Researcher: The target is a glycosyl transferase family 28 C-terminal domain-containing protein from the Terrabacteria group, and the design is a 67-residue minibinder.

Target: MRIEMIFVAVGTTDFDDLVQTVDRFCPTLGEDVVMQIGHGHYEPQYARFFRFAPSLKPYYKSSSLVVAHGGLGTTIEVLEQGKPLVSVSNHDRYDRHQDDLLEILEAEGYLLWCRELSQLPEAIEQARRTTFKRYDRPECRIAEVIKDYLADYRGK

Starting design: HEEFEELAPFAREFEELEAAAEADDDDANAAEEGLFYLFGRVVQFFHYNGGSYYSFRRLLRLFLLQQ

Predicted complex (target, then binder):
């Protein structure tokens, strides 16, 4: 029987609550758990972990599911790999901007936003049985919108 | 108004920040903060010109989605 891997990514900062929460219940999961903990202070007791790597792509590739903080870069990187994603906002860093990001992507069917850490076991189970839309990064349209507006604003 | 002319180069800056956000994790965090700051400037720009057409959330949707 092959054991699947769940990868937990918190980026290069820290998210001790997420790491500790998953570590506490990971012995009850059927998958192996590997965590990127960045600068975090909590060190997992059950899961394997590391702080930094030259690239996270090998970990995404080996995973059947990713649990991650709601940072823009991490989120896009995981979605482009085509992996099921359960995301959690890290409110300590970004004044709830992560909530807006995750709500938008969840509503479009790209990921599952887990709003409370206590719900992570249920969110993981739900994500296992969910078929998510494939994310394709759009071309930047904001620059074009600004340029078009400024071209029309002339002389005002 | 000179403030509006300050926004003219932001298109290039958005493109540069998007590319940096694809780099490594440290560069991605700094680019994310810069991008959100620029979103705020754009919202302020449209509000200052008598329009509320673009909110922070609307700009974020435009950035994230193919619509």
């Amino acid at each position: 029987m092959r054991i699947e891997m769940i990868f937990v990514a918190v980026g290069t900062t820290d998210f001790d609550d997420l790491v500790q929460t998953v570590d506490r219940f990971c012995p009850t999961l059927g998958e192996d758990v590997v965590m990127q903990i960045g600068h975090g202070h909590y060190e997992p007791q059950y899961a394997r972990f590391f702080r930094f790597a030259p690239s996270l792509k090998p970990y995404y590739k080996s995973s059947s599911l990713v649990v991650a903080h709601g940072g823009l870069g991490t989120t896009i990187e995981v979605l482009e790999q085509g992996k099921p994603l359960v995301s959690v906002s890290n409110h300590d860093r970004y004044d709830r901007h992560q909530d807006d990001l995750l709500e938008i992507l969840e509503a479009e069917g790209y990921l599952l936003w887990c709003r409370e850490l206590s719900q992570l076991p249920e969110a993981i189970e739900q994500a296992r049985r969910t078929t998510f839309k494939r994310y394709d990064r759009p071309e930047c349209r904001i620059a074009e919108v600004i340029k078009d507006y400024l071209a029309d604003y002339r002389g005002k | 108004h000179e403030e509006f002319e300050e926004l003219a180069p932001f298109a290039r800056e958005f493109e540069e920040l998007e590319a940096a956000a694809e780099a490594d994790d440290d560069d991605a965090n700094a680019a994310e903060e810069g991008l959100f700051y620029l979103f705020g400037r754009v919202v302020q720009f449209f509000h200052y010109n008598g329009g509320s057409y673009y909110s922070f959330r609307r700009l974020l949707r435009l950035f994230l989605l193919q619509q």

How does the design sit?

Modeller: Every structure and change in binding here is predicted, not measured. The binder has three helices. The first lays Phe14 against target Ile142 and Ile146, and the second reaches target Leu72 and His97. The third sets Leu60 and Leu64 against target Leu101 and Ile104, while its Arg57 and Arg61 form salt bridges with target Asp100, Glu103 and Glu108.

Researcher: Does the F4R/G40N/S55I/R58K mutant bind more tightly or more loosely than the start?

Modeller: More tightly, by prediction, so it becomes the running best. In helix 1, residue 4 trades target Tyr153 for Leu150. The other three positions previously had no lasting contact. Now Asn40 grazes target Leu72, Ile55 meets Tyr149 and Lys58 meets Val145. Covering those nonpolar surfaces may help, but the whole binder also shifts, and no single swap can take the credit.

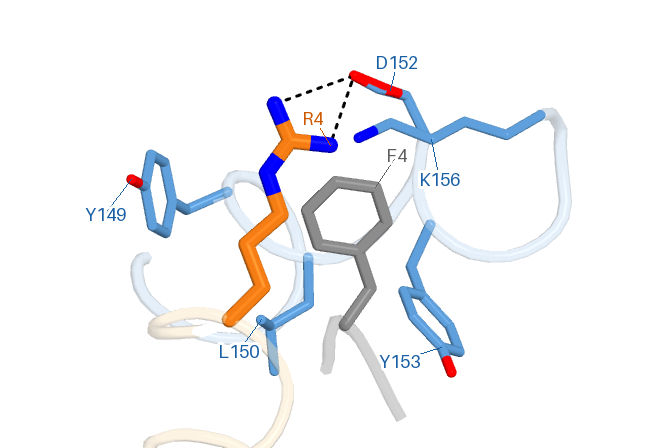
F4R near target Tyr149, Leu150 and Tyr153, with the old side chain gray, the new one orange and target residues blue. Here and below, any dashes link polar atoms that lie close in one sampled model; the text follows the consensus of the predictions, so the two can differ.

Researcher: Is F39L/L60R/Q67N an improvement over the running best?

Modeller: No, it is a large predicted step backward, with no reliable placement of the binder. Before the swaps, binder Phe39 touches target Leu72, Leu60 lies against target Asp100, Leu101 and Ile104, and Gln67 has no regular partner. Putting a charge on that largely nonpolar patch is a plausible cause, though this mutant cannot separate the three.

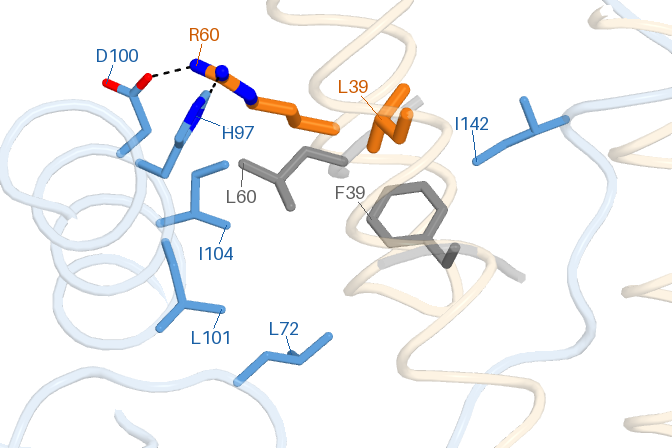
L60R and F39L near target Leu72, Asp100, Leu101 and Ile104.

Researcher: Is binding worse or better with L7V/A8F/L64I?

Modeller: Much worse in the prediction, which leaves the binder's position uncertain. In the running best, Leu7 rests on target Tyr149 and Ala8 brushes Leu150. Binder Leu64 nestles among target Ile76, Leu101, Ile104 and Leu105, with a backbone hydrogen bond to Tyr135. Isoleucine branches closer to the backbone and might fit that pocket poorly, or the bulky Phe8 might crowd the interface.

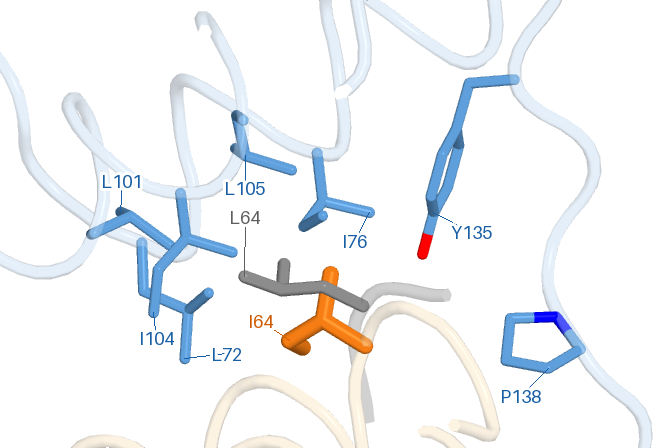
L64I among target Ile76, Leu101, Ile104, Leu105 and Tyr135.

Researcher: Would you expect F14Y/E18D/R61E/L64V to loosen the hold?

Modeller: Yes, I expect it to loosen greatly, and no dependable pose emerges. Binder Phe14, which covers target Cys140, Ile142, Ala143 and Ile146, acquires a polar hydroxyl. Glu18, hydrogen-bonded to the target backbone at Ile142 and Ala143, gets shorter. Arg61 turns acidic where it paired with target Glu108, and the pocket-filling Leu64 shrinks. Any of these could contribute.

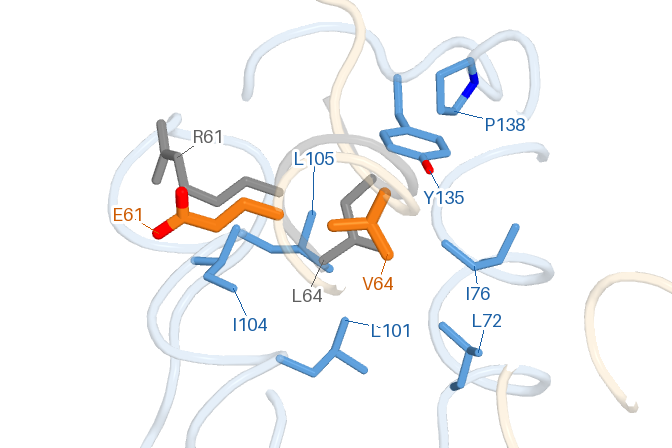
L64V and R61E near target Leu101, Ile104 and Leu105.

Researcher: What verdict would you give L62A?

Modeller: Favourable; predicted binding goes up, and this is the new running best. Leu62 in helix 3 leans on target Val145, whereas alanine only skims Pro138, Ile142 and Val145. Binder Phe39 gains target Ile142, while Leu59 loses Ile146. Perhaps the smaller side chain lets its neighbours settle more comfortably.

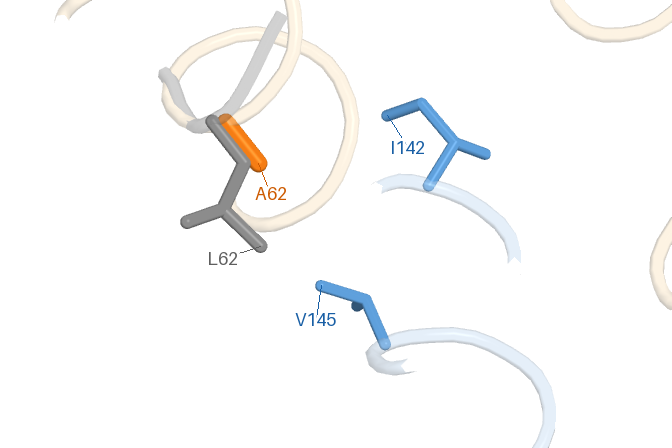
L62A beside target Ile142 and Val145.

Researcher: Is the binder improved by L60R alone?

Modeller: It appears not; predicted binding worsens sharply. The arginine stays against target Asp100 and Ile104 and even forms a salt bridge with Asp100, but it gives up Leu101. Binder Arg57 also loses its bridges to target Asp100 and Glu103. The new charge seems to compete with an existing one while sacrificing nonpolar contact.

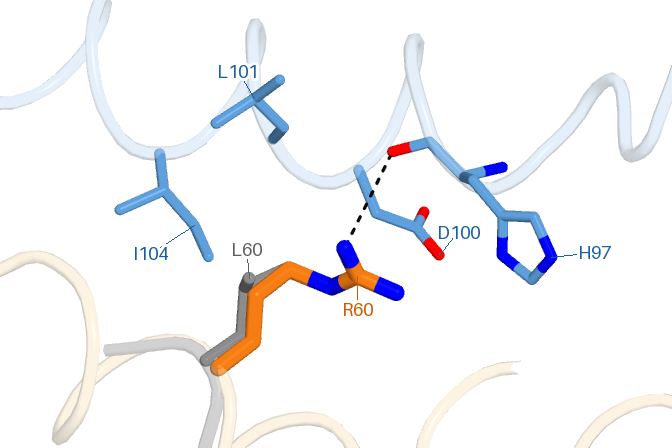
L60R beside target Asp100, Leu101 and Ile104.

Researcher: Does F36E/L60R bind more tightly or more loosely than the running best?

Modeller: Far more loosely, as modelled, and the binder finds no convincing position. Phe36 in helix 2 normally covers target Leu72 and Gly73, so two hydrophobic interface residues become charged at once. L60R is already very costly by itself, which leaves the share of F36E unclear.

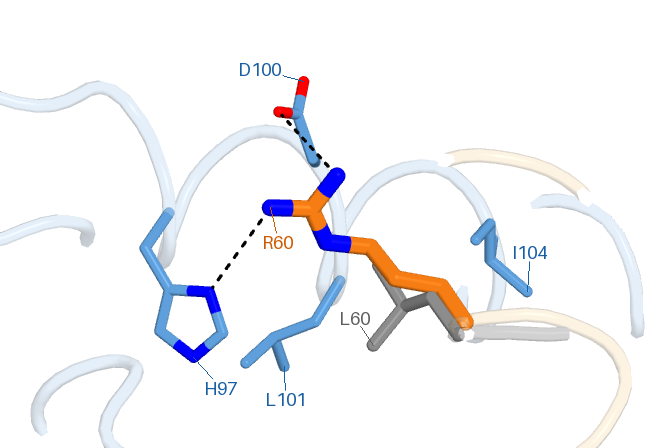
L60R near target His97, Asp100, Leu101 and Ile104.

Researcher: Is F63L an improvement?

Modeller: No, it is predicted to be a major setback. Phe63 in helix 3 touches target Cys140 and Ile142. Leucine keeps Ile142 but meets Leu72 in place of Cys140. Binder Phe14 also loses Cys140, and Phe39 loses Leu72, despite some gains elsewhere. I infer that the broad ring supports this cluster in a way a smaller hydrophobic side chain cannot.

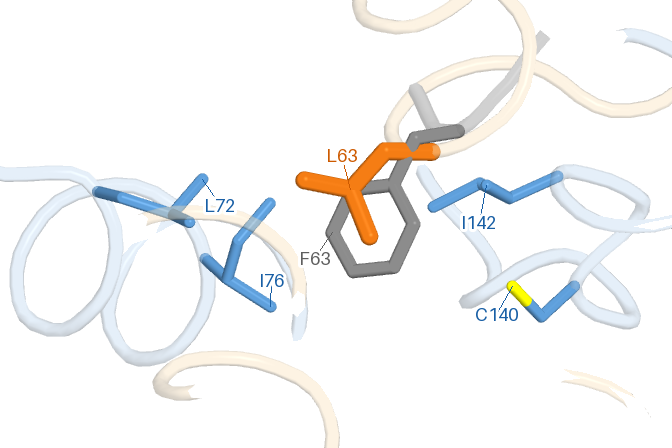
L63 replacing phenylalanine in the F63L swap, near target Leu72, Ile76, Cys140 and Ile142.

Researcher: Is binding worse or better with F36E by itself?

Modeller: Worse, by prediction. The glutamate forms a salt bridge with target Arg137, but the ring's contact with Leu72 and Gly73 disappears. An ion pair apparently does not repay the loss of that nonpolar cover.

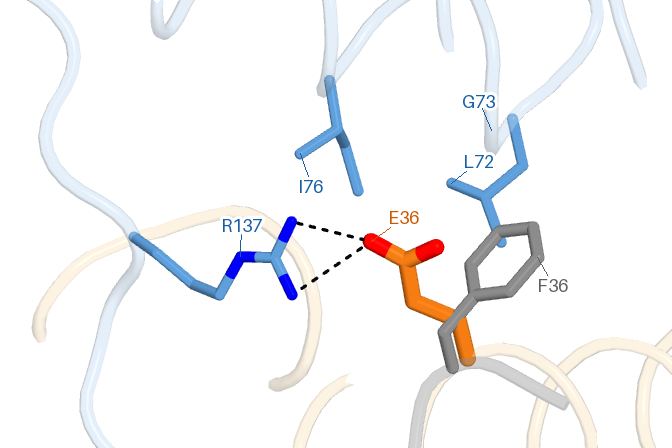
F36E near target Leu72, Gly73 and Arg137.

Researcher: Would you expect H1S/F46L/L60R to loosen the hold?

Modeller: Yes, the predicted hold is far weaker. Binder residue 1 stays clear of the target, and residue 46 loses a faint touch on target His97. Arg60 again bridges to target Asp100 and abandons Leu101, while binder Tyr53 loses Asp100 and Phe56 loses His97. Given its effect alone, L60R is probably enough to explain this.

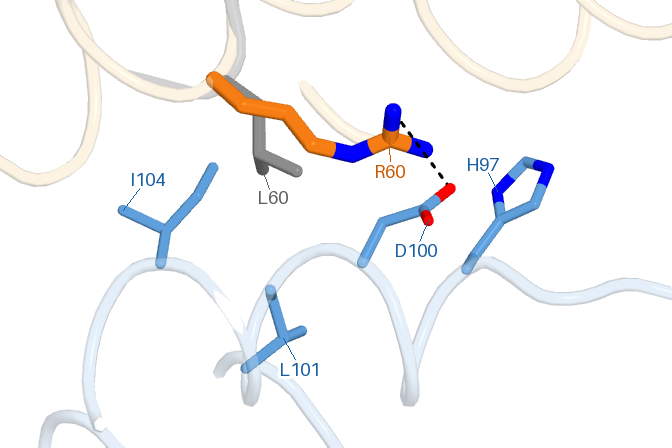
L60R with target His97, Asp100, Leu101 and Ile104.

Researcher: What verdict would you give F46L alone?

Modeller: Neutral; computed binding is about flat, and the running best stands. The marginal contact between binder Phe46 and target His97 goes, as does that of neighbouring binder His47. This ring in helix 2 seems to contribute little.

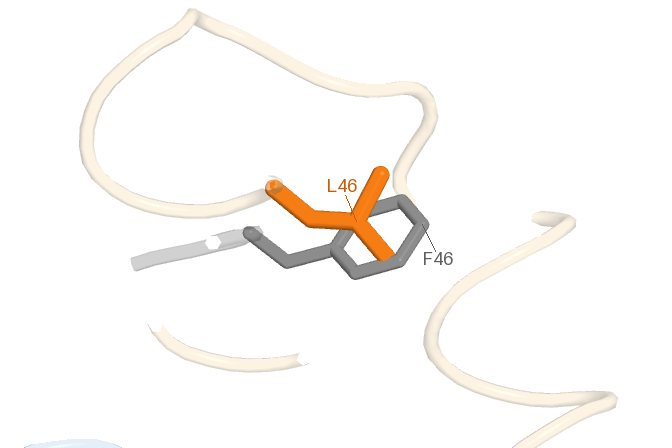
F46L, with no target residue close enough to be drawn.

Researcher: Is the binder improved by R4I/V43D/F46I/F56Q?

Modeller: It appears not; modelled binding falls steeply. Ile4 keeps target Leu150 and Tyr153 and adds Tyr149, Asp43 adds a hydrogen bond to target His97, and Ile46 makes no lasting contact. Binder Phe56 lies against target His97 and Asp100, but glutamine only grazes His97, and binder Arg57 loses its bridge to Asp100. Removing that ring or putting a charge at position 43 may outweigh the gains.

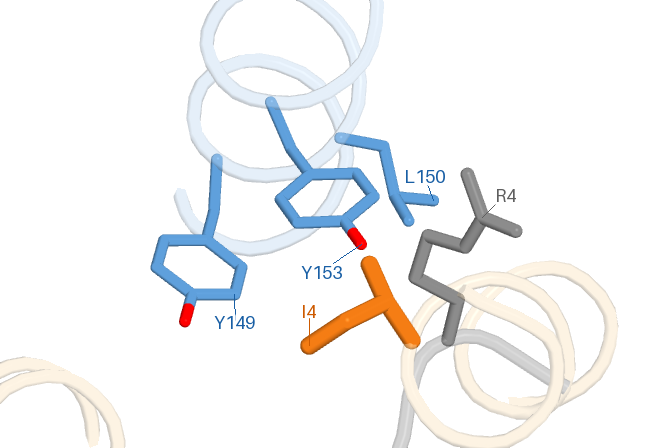
R4I near target Tyr149, Leu150 and Tyr153.

Researcher: Does E18V/A31Y bind more tightly or more loosely than the running best?

Modeller: More tightly in the prediction, so both swaps carry forward. Binder Val18 gives up glutamate's hydrogen bonds to the target backbone at Ile142 and Ala143, and just brushes Cys140. Tyr31 also reaches Cys140 lightly, where alanine had no regular contact. Binder Ala11 gains target Ala143, Glu32 pairs with target Arg137, and Glu22 is no longer close to the like charge of target Glu139. Those indirect changes may help, but the new side chains' own contacts explain little.

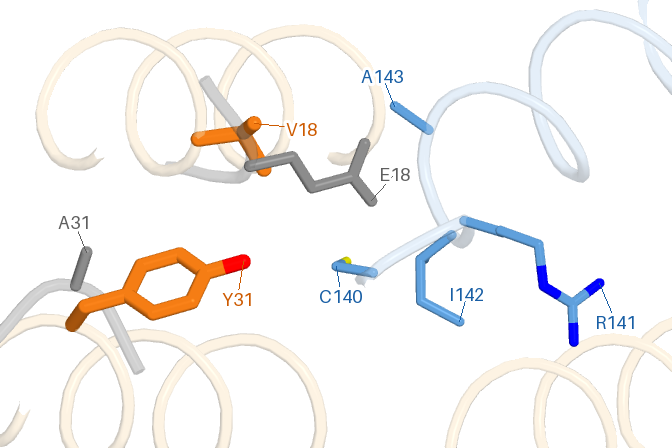
E18V and A31Y near target Cys140, Arg141, Ile142 and Ala143.

Researcher: Is F36E/L59F an improvement?

Modeller: No, the prediction is a long step backward. Binder Phe36 now rests on target Leu72 and Ile76, whereas glutamate only skims Leu72 and Gly73. In helix 3, the larger Phe59 keeps target Val145 but trades Ile142 for Ile146, and binder Phe39 loses Ile142 too. F36E was unfavourable alone earlier, and the extra bulk at 59 may add to the damage.

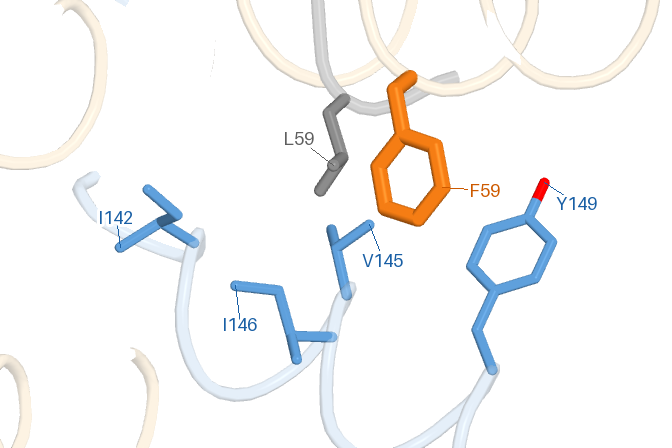
L59F near target Ile142, Val145 and Ile146.

Researcher: Is binding worse or better with I55R/L64A?

Modeller: It is predicted to be far worse, with no trustworthy pose to inspect. Binder Ile55, against target Tyr149, becomes charged. Alanine at 64 would leave a gap beside target Leu101, Ile104 and Leu105. That gap is a likely culprit, although the two swaps are not separated.

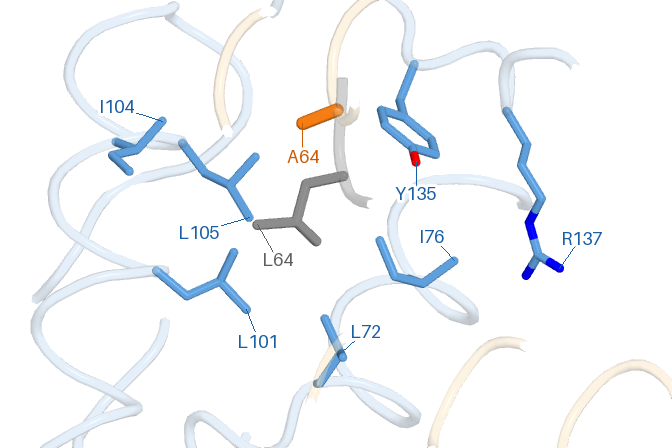
L64A among target Leu101, Ile104, Leu105 and Tyr135.

Researcher: Would you expect E3V/Q44D/F46L to loosen the hold?

Modeller: No, it is predicted to tighten, making this the running best. Binder Glu3 hydrogen-bonds to target Tyr149. Valine lets go, binder Arg4 takes over that bond, and binder Tyr54 comes against the same ring. Positions 44 and 46 have no steady contact before or after. F46L alone was neutral earlier, which points toward the other swaps, though neither is isolated.

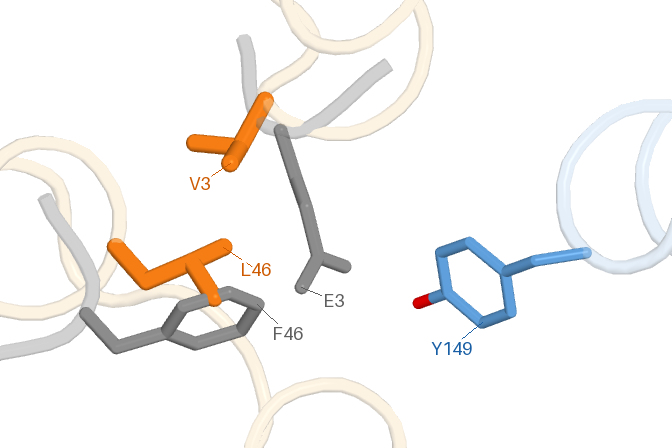
E3V and F46L, with target Tyr149.

Researcher: Which design is best overall?

Modeller: That one, which carries E3V/F4R/E18V/A31Y/G40N/Q44D/F46L/S55I/R58K/L62A. It is predicted to bind far better than the start, with a confidently modelled interface.

Final design: HEVREELAPFAREFEELVAAAEADDDDANAYEEGLFYLFNRVVDFLHYNGGSYYIFRKLLRAFLLQQ

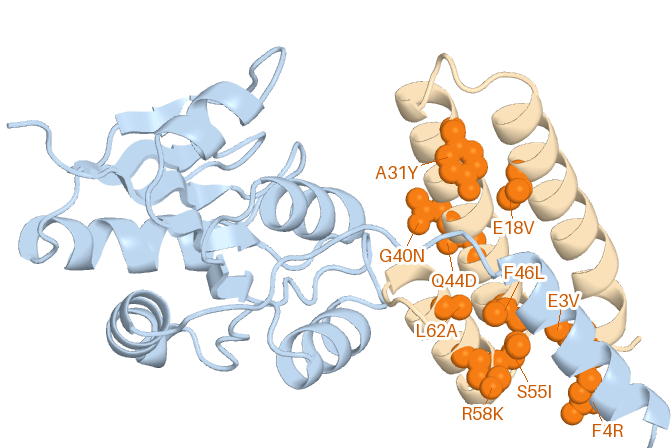
The final complex, with the target pale blue, the binder pale orange and side chains that differ from the start as orange spheres.

Researcher: What does this target want from a binder?

Modeller: The predictions favour a hydrophobic core of contacts. Single swaps support leucine at binder position 60, against target Leu101 and Ile104, and phenylalanine at 36 and 63, around target Leu72 and Ile76. Leucine at 64 also looks important, though it only ever changes alongside other residues. Binder Phe14, Phe39 and Leu59 cover target Ile142, and a small residue suits position 62.

Around that core, the favoured design pairs binder Arg57 and Arg61 with target Asp100, Glu103 and Glu108, and binder Glu32 with target Arg137. Binder Arg4, Leu7, Tyr54 and Ile55 gather around target Tyr149, while position 46 tolerates leucine. The predictions argue against shrinking the ring at 63, and against trading the hydrophobic side chains at 36 or 60 for charged ones, even when a new salt bridge forms.